Substitutions in a minibinder against a GreA/GreB C-terminal domain-containing protein

The target was a transcription elongation factor GreA/GreB C-terminal domain-containing protein from an unclassified Parcubacteria group organism.

Target sequence: MNKQKLLQYVIETLTQREKNAQQSLEAARQAAIEAPGAMQSHSDTTKWQMSRRAEAIERSLFETQRALNALKYLVDHPPTITKVSGHAIVEVENLDDGSMAKYFLLPAGGGDTYEVDGEKITVLNMGAPMARAFIGTIAGDEVEVKIQETTRRFSVVSVT

Starting binder sequence: MVELTDEERKHLNALMDMVMVVNGIDYEELTADKVVEYVKIMGFELTPEARAALEEMDEEKRRQ

In silico complex, binder last:
């Protein structure tokens, strides 16, 4: 499994999100500047709402840029993996149904499944409850994860 | 005041950013304890100098 290729796919996803946010921010800022005072709607309220929207987009953009910086740092400085941690690929067996899954634990991104060289890998945000349950384990360990009202059992098959 | 090399400062800043991203917090909410905890979870280590710099960060925030 090529972690560098996986990281680049996640970075590309967030880079596209960054570009979209930059375009939305520019549009929101221009709309706030150009909001007319003579429209049928309350123009003062409209201008204020456009400014608030621009501020919300700006905060989201900042968060995306910080996430990109973190992932790019991992490309250049991969940590050594000895147990499930950030930057680890963990393969687990669901002990309830026998299914297998591979997760790539990252500080940012998450929820997407990527296909690399014919293998499906799901990115799992390290802050997610499932990721927190796996962190610190090694191959051969069994883990219980509470999801909503159910407890699911996994065996850690491999860590890389 | 703790002095870090440029490389050490870049490394520490990157780790702090990762911790902020994972926890969904900004710099004002970041603490030395949080960074130490998540740096280990990420598979990295902190030098004694970096740990001291984090303690100075906490101290400076208390003075504000």
């Amino acid at each position: 499994m090529n972690k560098q290729k996986l990281l680049q796919y996640v970075i590309e996803t967030l880079t596209q999100r960054e570009k979209n946010a930059q375009q939305s921010l520019e549009a929101a800022r221009q709309a706030a500047i150009e909001a007319p005072g003579a429209m049928q709607s309350h123009s003062d309220t409209t201008k204020w709402q456009m400014s608030r929207r621009a501020e919300a987009i700006e905060r989201s953009l900042f968060e995306t840029q910080r996430a990109l910086n973190a992932l790019k740092y991992l490309v250049d400085h991969p940590p050594t993996i000895t147990k499930v941690s950030g930057h680890a690929i963990v393969e687990v067996e669901n002990l309830d149904d026998g299914s297998m899954a591979k997760y790539f634990l990252l500080p940012a991104g998450g929820g997407d499944t990527y296909e690399v060289d014919g293998e499906k890998i799901t990115v799992l945000n390290m802050g997610a409850p499932m990721a927190r349950a796996f962190i610190g384990t090694i191959a051969g360990d069994e883990v219980e994860v509470k999801i909503q009202e159910t407890t699911r059992r996994f065996s850690v098959v491999s860590v890389t | 005041m703790v002095e870090l090399t440029d490389e050490e400062r870049k490394h520490l800043n990157a780790l702090m950013d990762m911790v902020m991203v994972v926890n969904g917090i900004d710099y004002e909410e970041l603490t030395a304890d949080k960074v130490v905890e998540y740096v280990k979870i990420m598979g990295f280590e902190l030098t004694p100098e970096a740990r001291a710099a984090l303690e100075e960060m906490d101290e400076e925030k208390r003075r504000q």

All structures and effects on binding described here came from computation rather than experiment.

The first candidate changed binder alanine 14 to isoleucine, where the first helix rested against target Tyr73. The substitution was predicted to be deleterious, and the starting design remained the baseline. No reliable binding pose emerged, possibly because a bulky, branched side chain did not fit so close to the tyrosine ring.

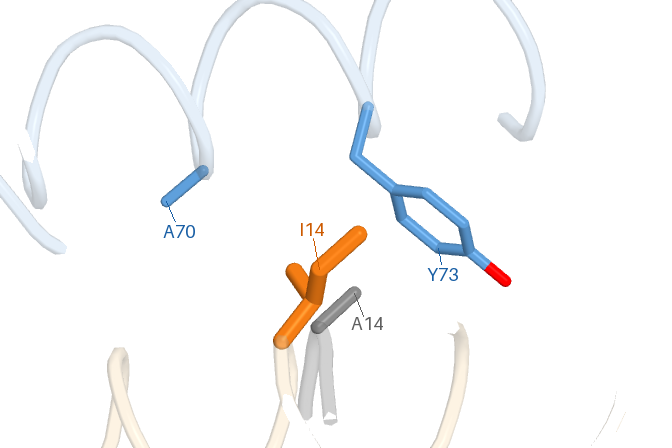
Alanine 14 to isoleucine near target Ala70 and Tyr73, with the old side chain gray, the new one orange and target residues blue. Here and below, any dashes link polar atoms that lie close in one sampled model; the text goes by what most predictions agree on, which may be fewer bonds.

Binder His11, also in the first helix, packed against target Tyr73 and hydrogen-bonded to it. Changing histidine 11 to lysine was predicted to be beneficial, and this candidate became the baseline. Lysine kept the packing without the hydrogen bond, suggesting that the bond was dispensable. Binder Asp17 also gained a hydrogen bond to target Asn69.

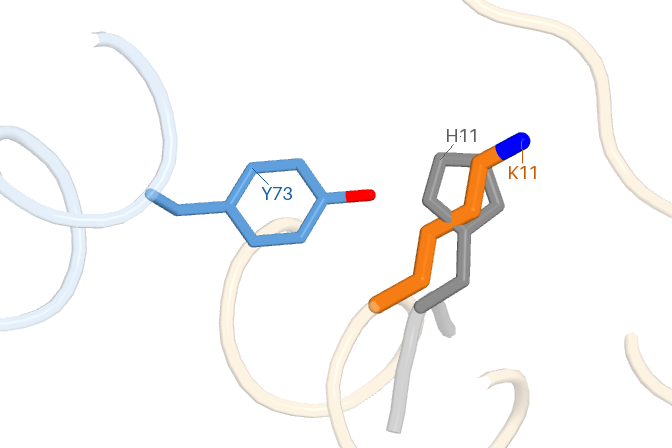
Histidine 11 to lysine beside target Tyr73.

The next candidate combined isoleucine 25 to leucine, tyrosine 38 to glutamate and isoleucine 41 to methionine. Binder Ile25, in a loop, had no stable target contact. In the second helix, Tyr38 lay against target Met126 and hydrogen-bonded to Arg132, while Ile41 touched target Ile135 and shared a backbone hydrogen bond with Gly86. The combination was predicted to be beneficial and was carried forward. Leu25 grazed target Arg66, Glu38 formed a salt bridge with Arg132, and Met41 added packing on Arg132 to its predecessor's contacts. Charge pairing and packing around that arginine may have outweighed the loss of other contacts, including binder Asp17 with target Asn69, although no single substitution could be credited.

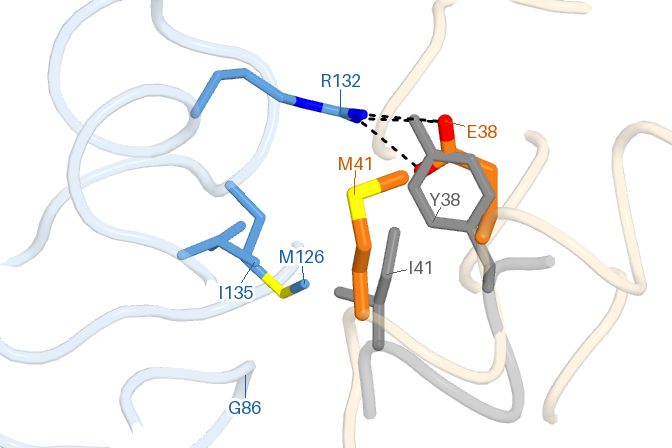
Isoleucine 41 to methionine and tyrosine 38 to glutamate near target Gly86, Met126, Arg132 and Ile135.

Asparagine 23 to aspartate, glycine 43 to phenylalanine and phenylalanine 44 to valine were then tested together. Binder Asn23, in the first helix, only brushed target Arg132. In the loop after the second helix, Gly43 lightly touched target Pro79 and Ser85, and Phe44 packed against target Tyr73, Leu74 and Pro79. This candidate was predicted to be strongly deleterious. Asp23 formed a salt bridge with Arg132, but Phe43 merely grazed Ser85, Val44 made no lasting contact, and binder Asp17 traded its salt bridge with target Arg66 for a hydrogen bond to Asn69. Lost aromatic packing was a plausible, unisolated cause.

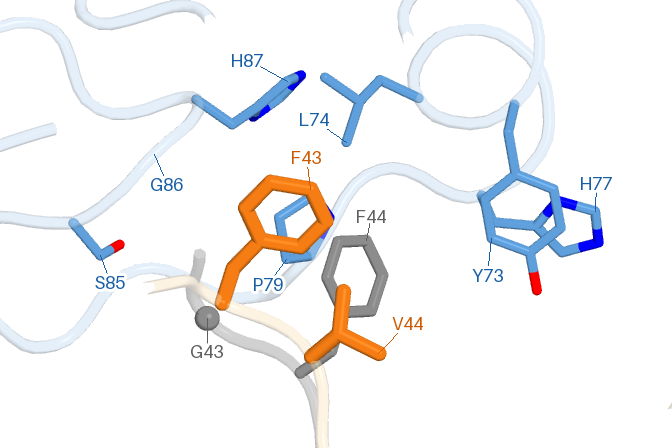
Glycine 43 to phenylalanine and phenylalanine 44 to valine near target Tyr73, Leu74, Pro79 and Ser85.

Phenylalanine 44 to isoleucine, made alone, replaced the binder ring that spanned target Tyr73, Leu74 and Pro79. The predicted effect was deleterious. Ile44 reached only Tyr73, suggesting that hydrophobicity was insufficient without the ring's reach. New contacts from binder Lys11, Leu15 and Asp17 to target His77, Tyr73 and Asn69, respectively, did not compensate.

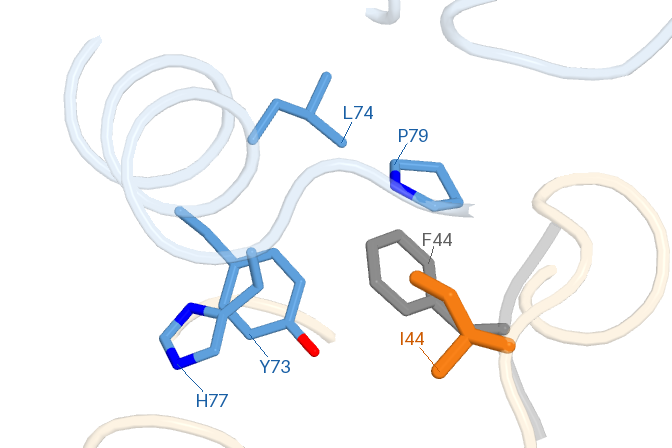
Phenylalanine 44 to isoleucine near target Tyr73, Leu74, His77 and Pro79.

Binder Asp33, in the second helix, had no regular contact with the target. Aspartate 33 to glutamate was predicted to be neutral, leaving the baseline unchanged. Glutamate preserved the charge and likewise stayed off the interface.

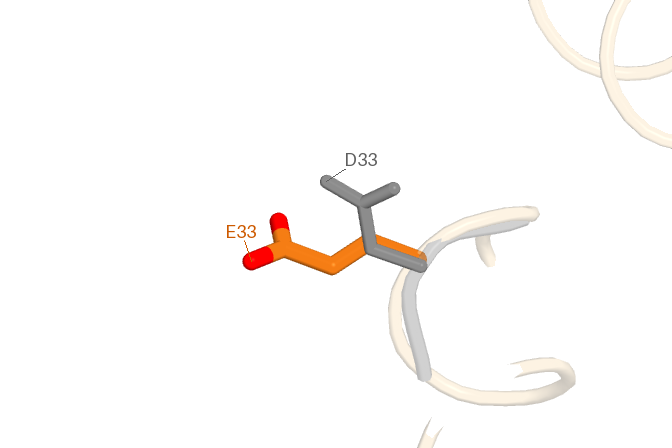
Aspartate 33 to glutamate, with no target residue close enough to show.

Leucine 25 to isoleucine restored the binder's original loop residue in place of one that skimmed target Arg66. The reversal was predicted to be neutral and was not retained. Ile25 made no stable contact, implying that the earlier three-residue gain came mainly from position 38, position 41 or both.

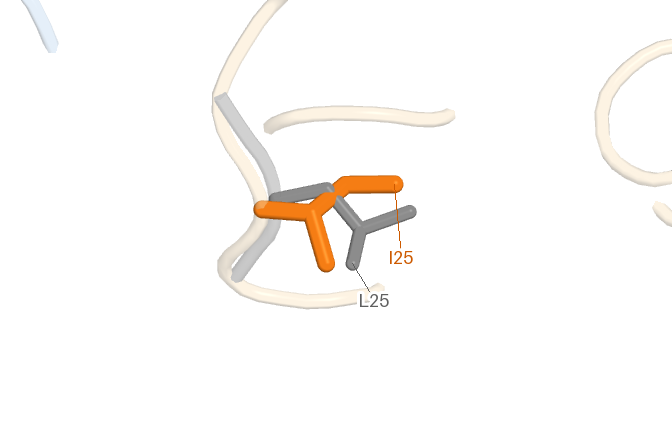
Leucine 25 to isoleucine, with no target residue within drawing range.

Another candidate combined alanine 14 to aspartate, valine 21 to asparagine and phenylalanine 44 to asparagine. Binder Ala14 had touched target Tyr73, Val21 in the same helix had packed against Arg66 and Ala67, and Phe44 had covered Tyr73, Leu74 and Pro79. Together the substitutions were predicted to be strongly deleterious. The complex could not be modelled with confidence, probably because polar groups, which are costly to bury, replaced three nonpolar contacts. Their separate effects were unresolved.

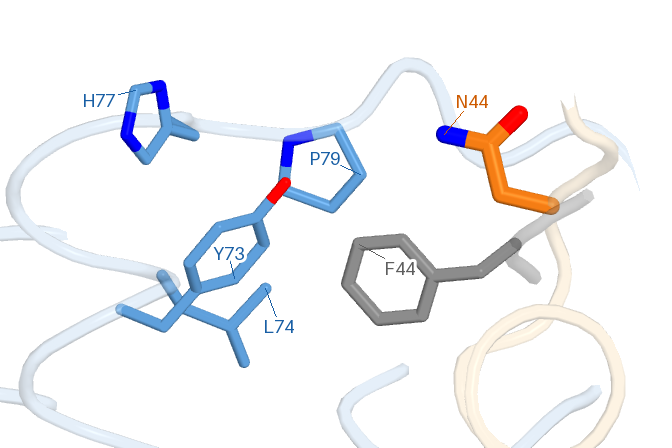
Phenylalanine 44 to asparagine near target Tyr73, Leu74, His77 and Pro79.

Phenylalanine 44 to tyrosine added a hydroxyl to the binder ring lying on target Tyr73, Leu74 and Pro79. The prediction was neutral, and phenylalanine stayed. Tyr44 preserved all three contacts and hydrogen-bonded to the backbone of target His77, while binder Met41 lost its packing on target Arg132. The ring appeared to matter more than the added bond.

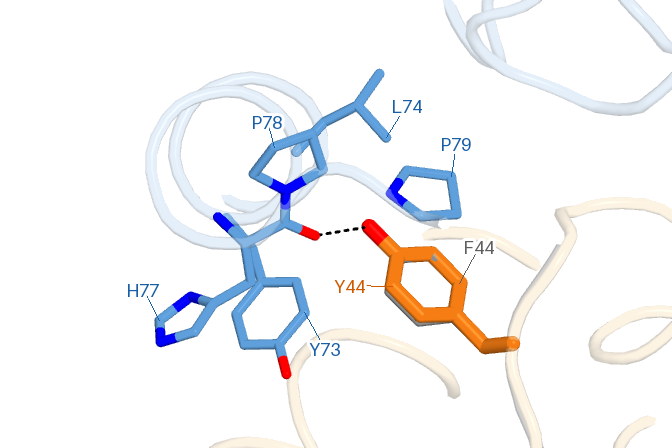
Phenylalanine 44 to tyrosine near target Tyr73, Leu74, His77, Pro78 and Pro79.

Asparagine 23 to glutamine lengthened a binder side chain in marginal contact with target Arg132. This was predicted to be neutral and was not adopted. The longer amide still only brushed the arginine, consistent with a peripheral position.

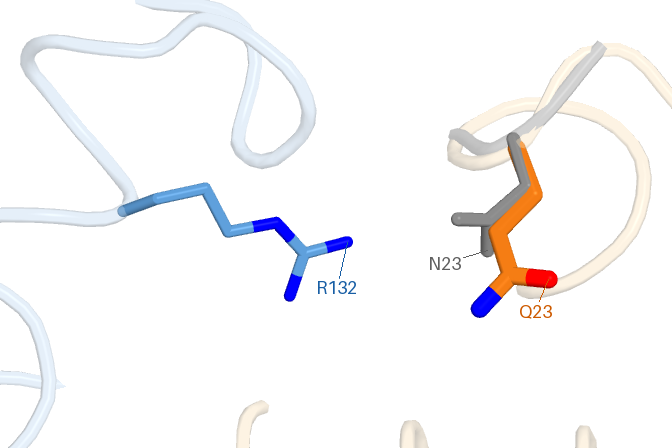
Asparagine 23 to glutamine beside target Arg132.

Lysine 11 to glutamine, methionine 18 to phenylalanine and glutamate 38 to arginine were introduced together. Binder Lys11 had rested on target Tyr73, Met18 in the first helix had nestled among Ala70, Tyr73, Leu74 and Pro107, and Glu38 had paired with Arg132. The set was predicted to be strongly deleterious, and no dependable pose was obtained. A rigid ring may have crowded the space that flexible methionine filled, and Arg38 may have repelled target Arg132, but neither explanation was tested alone.

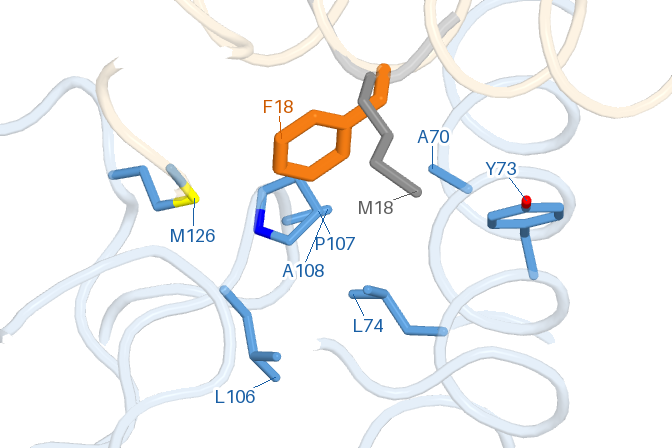
Methionine 18 to phenylalanine, overlaid on the baseline pose, near target Ala70, Tyr73, Leu74 and Pro107.

Glycine 43 to tryptophan altered the binder loop where it passed close to target Pro79 and Ser85. A strongly deleterious effect was predicted, with no credible pose. The large ring may have lacked room, or the loop may have needed a backbone conformation that glycine adopts most easily. Either could also have affected the earlier candidate containing Phe43.

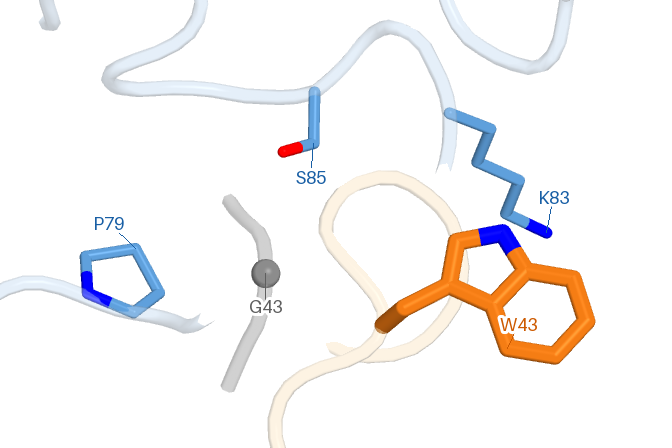
Glycine 43 to tryptophan, overlaid on the baseline pose, near target Pro79, Lys83 and Ser85.

Lysine 11 to histidine returned the original residue to a binder position packed against target Tyr73. It was predicted to be neutral, and lysine was kept. His11 packed on Tyr73 and regained its hydrogen bond, while binder Asp17 lost contact with target Arg66 and binder Phe44 with Tyr73. Lysine's earlier advantage therefore seemed to depend on the surrounding sequence.

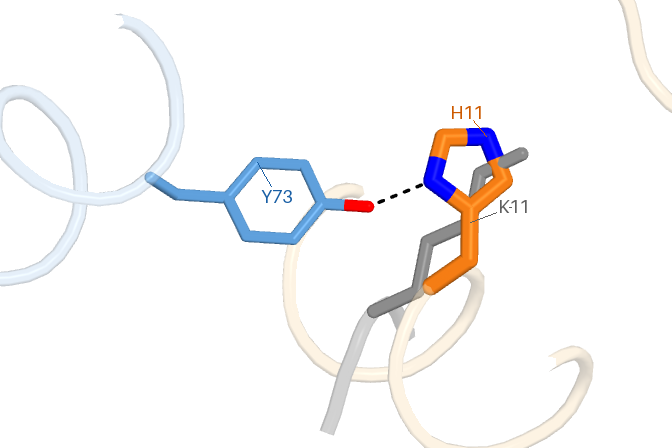
Lysine 11 to histidine beside target Tyr73.

Phenylalanine 44 to leucine placed an aliphatic side chain where the binder had contacted target Tyr73, Leu74 and Pro79. This candidate was predicted to be deleterious. Leu44 held Tyr73 and Pro79 but missed Leu74, and the same secondary contacts appeared as with isoleucine. An aromatic ring seemed necessary to cover the whole patch.

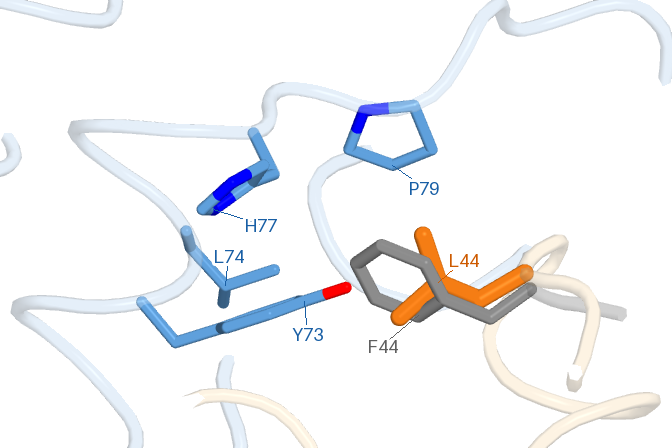
Phenylalanine 44 to leucine near target Tyr73, Leu74, His77 and Pro79.

Binder Val19, in the first helix, made no persistent target contact. Valine 19 to threonine was predicted to be beneficial and entered the baseline. Thr19 also stayed off the target, but binder Met42 gained packing on target Leu74 and Gly86, while binder Asp17 lost its salt bridge with target Arg66. The effect was presumably indirect, and the contacts did not clearly explain it.

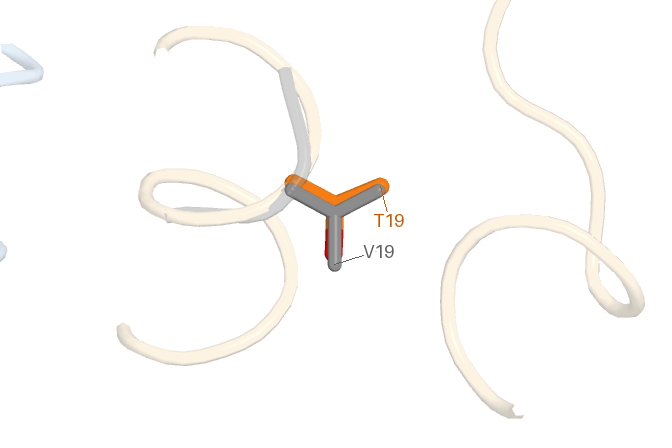
Valine 19 to threonine, with no target residue near enough to appear.

Methionine 20 to aspartate replaced a residue of the binder's first helix that lay against target Arg66. The substitution was predicted to be strongly deleterious and was discarded. Asp20 formed a salt bridge with Arg66, but the packing on that arginine from both binder positions 20 and 17 disappeared. Nonpolar contact along the arginine side chain apparently mattered more than pairing its charge.

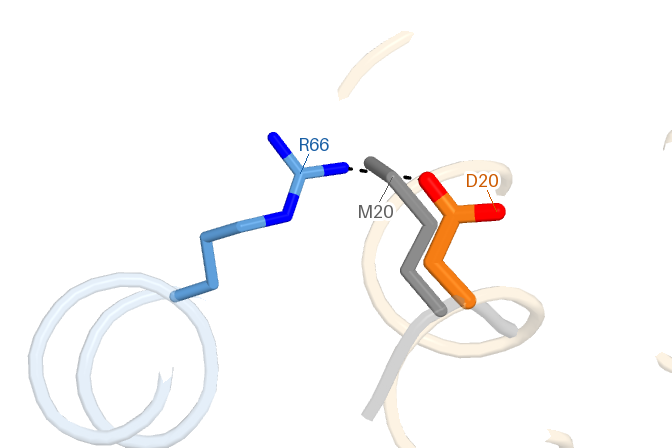
Methionine 20 to aspartate beside target Arg66.

The best design overall carried histidine 11 to lysine, valine 19 to threonine, isoleucine 25 to leucine, tyrosine 38 to glutamate and isoleucine 41 to methionine. It was predicted to bind far better than the starting design, with a confidently modelled interface.

Final binder sequence: MVELTDEERKKLNALMDMTMVVNGLDYEELTADKVVEEVKMMGFELTPEARAALEEMDEEKRRQ

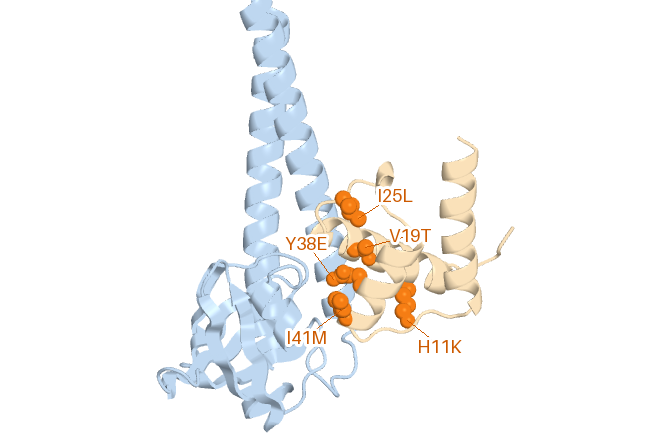
The final complex, with the target pale blue, the binder pale orange and side chains that differ from the start as orange spheres.

Overall, the predictions favored close nonpolar packing on the target helix bearing Arg66, Ala70, Tyr73 and Leu74. On the binder, this meant a small alanine at 14, methionine at 18 and 20, valine at 21, and phenylalanine or tyrosine at 44, although positions 18 and 21 were varied only in combinations. Binder Asp17, Val22 and Met42 also contributed contacts but were never varied. Around target Arg132, the predictions favored binder Glu38 with Met41, whose backbone bonded to target Gly86, and they preferred threonine at binder position 19 for unclear reasons. Positions 11, 23, 25 and 33 accepted modest exchanges. They disfavored bulk at 14 or 43, nonaromatic residues at 44, and giving up nonpolar packing for polar groups, even when a salt bridge resulted.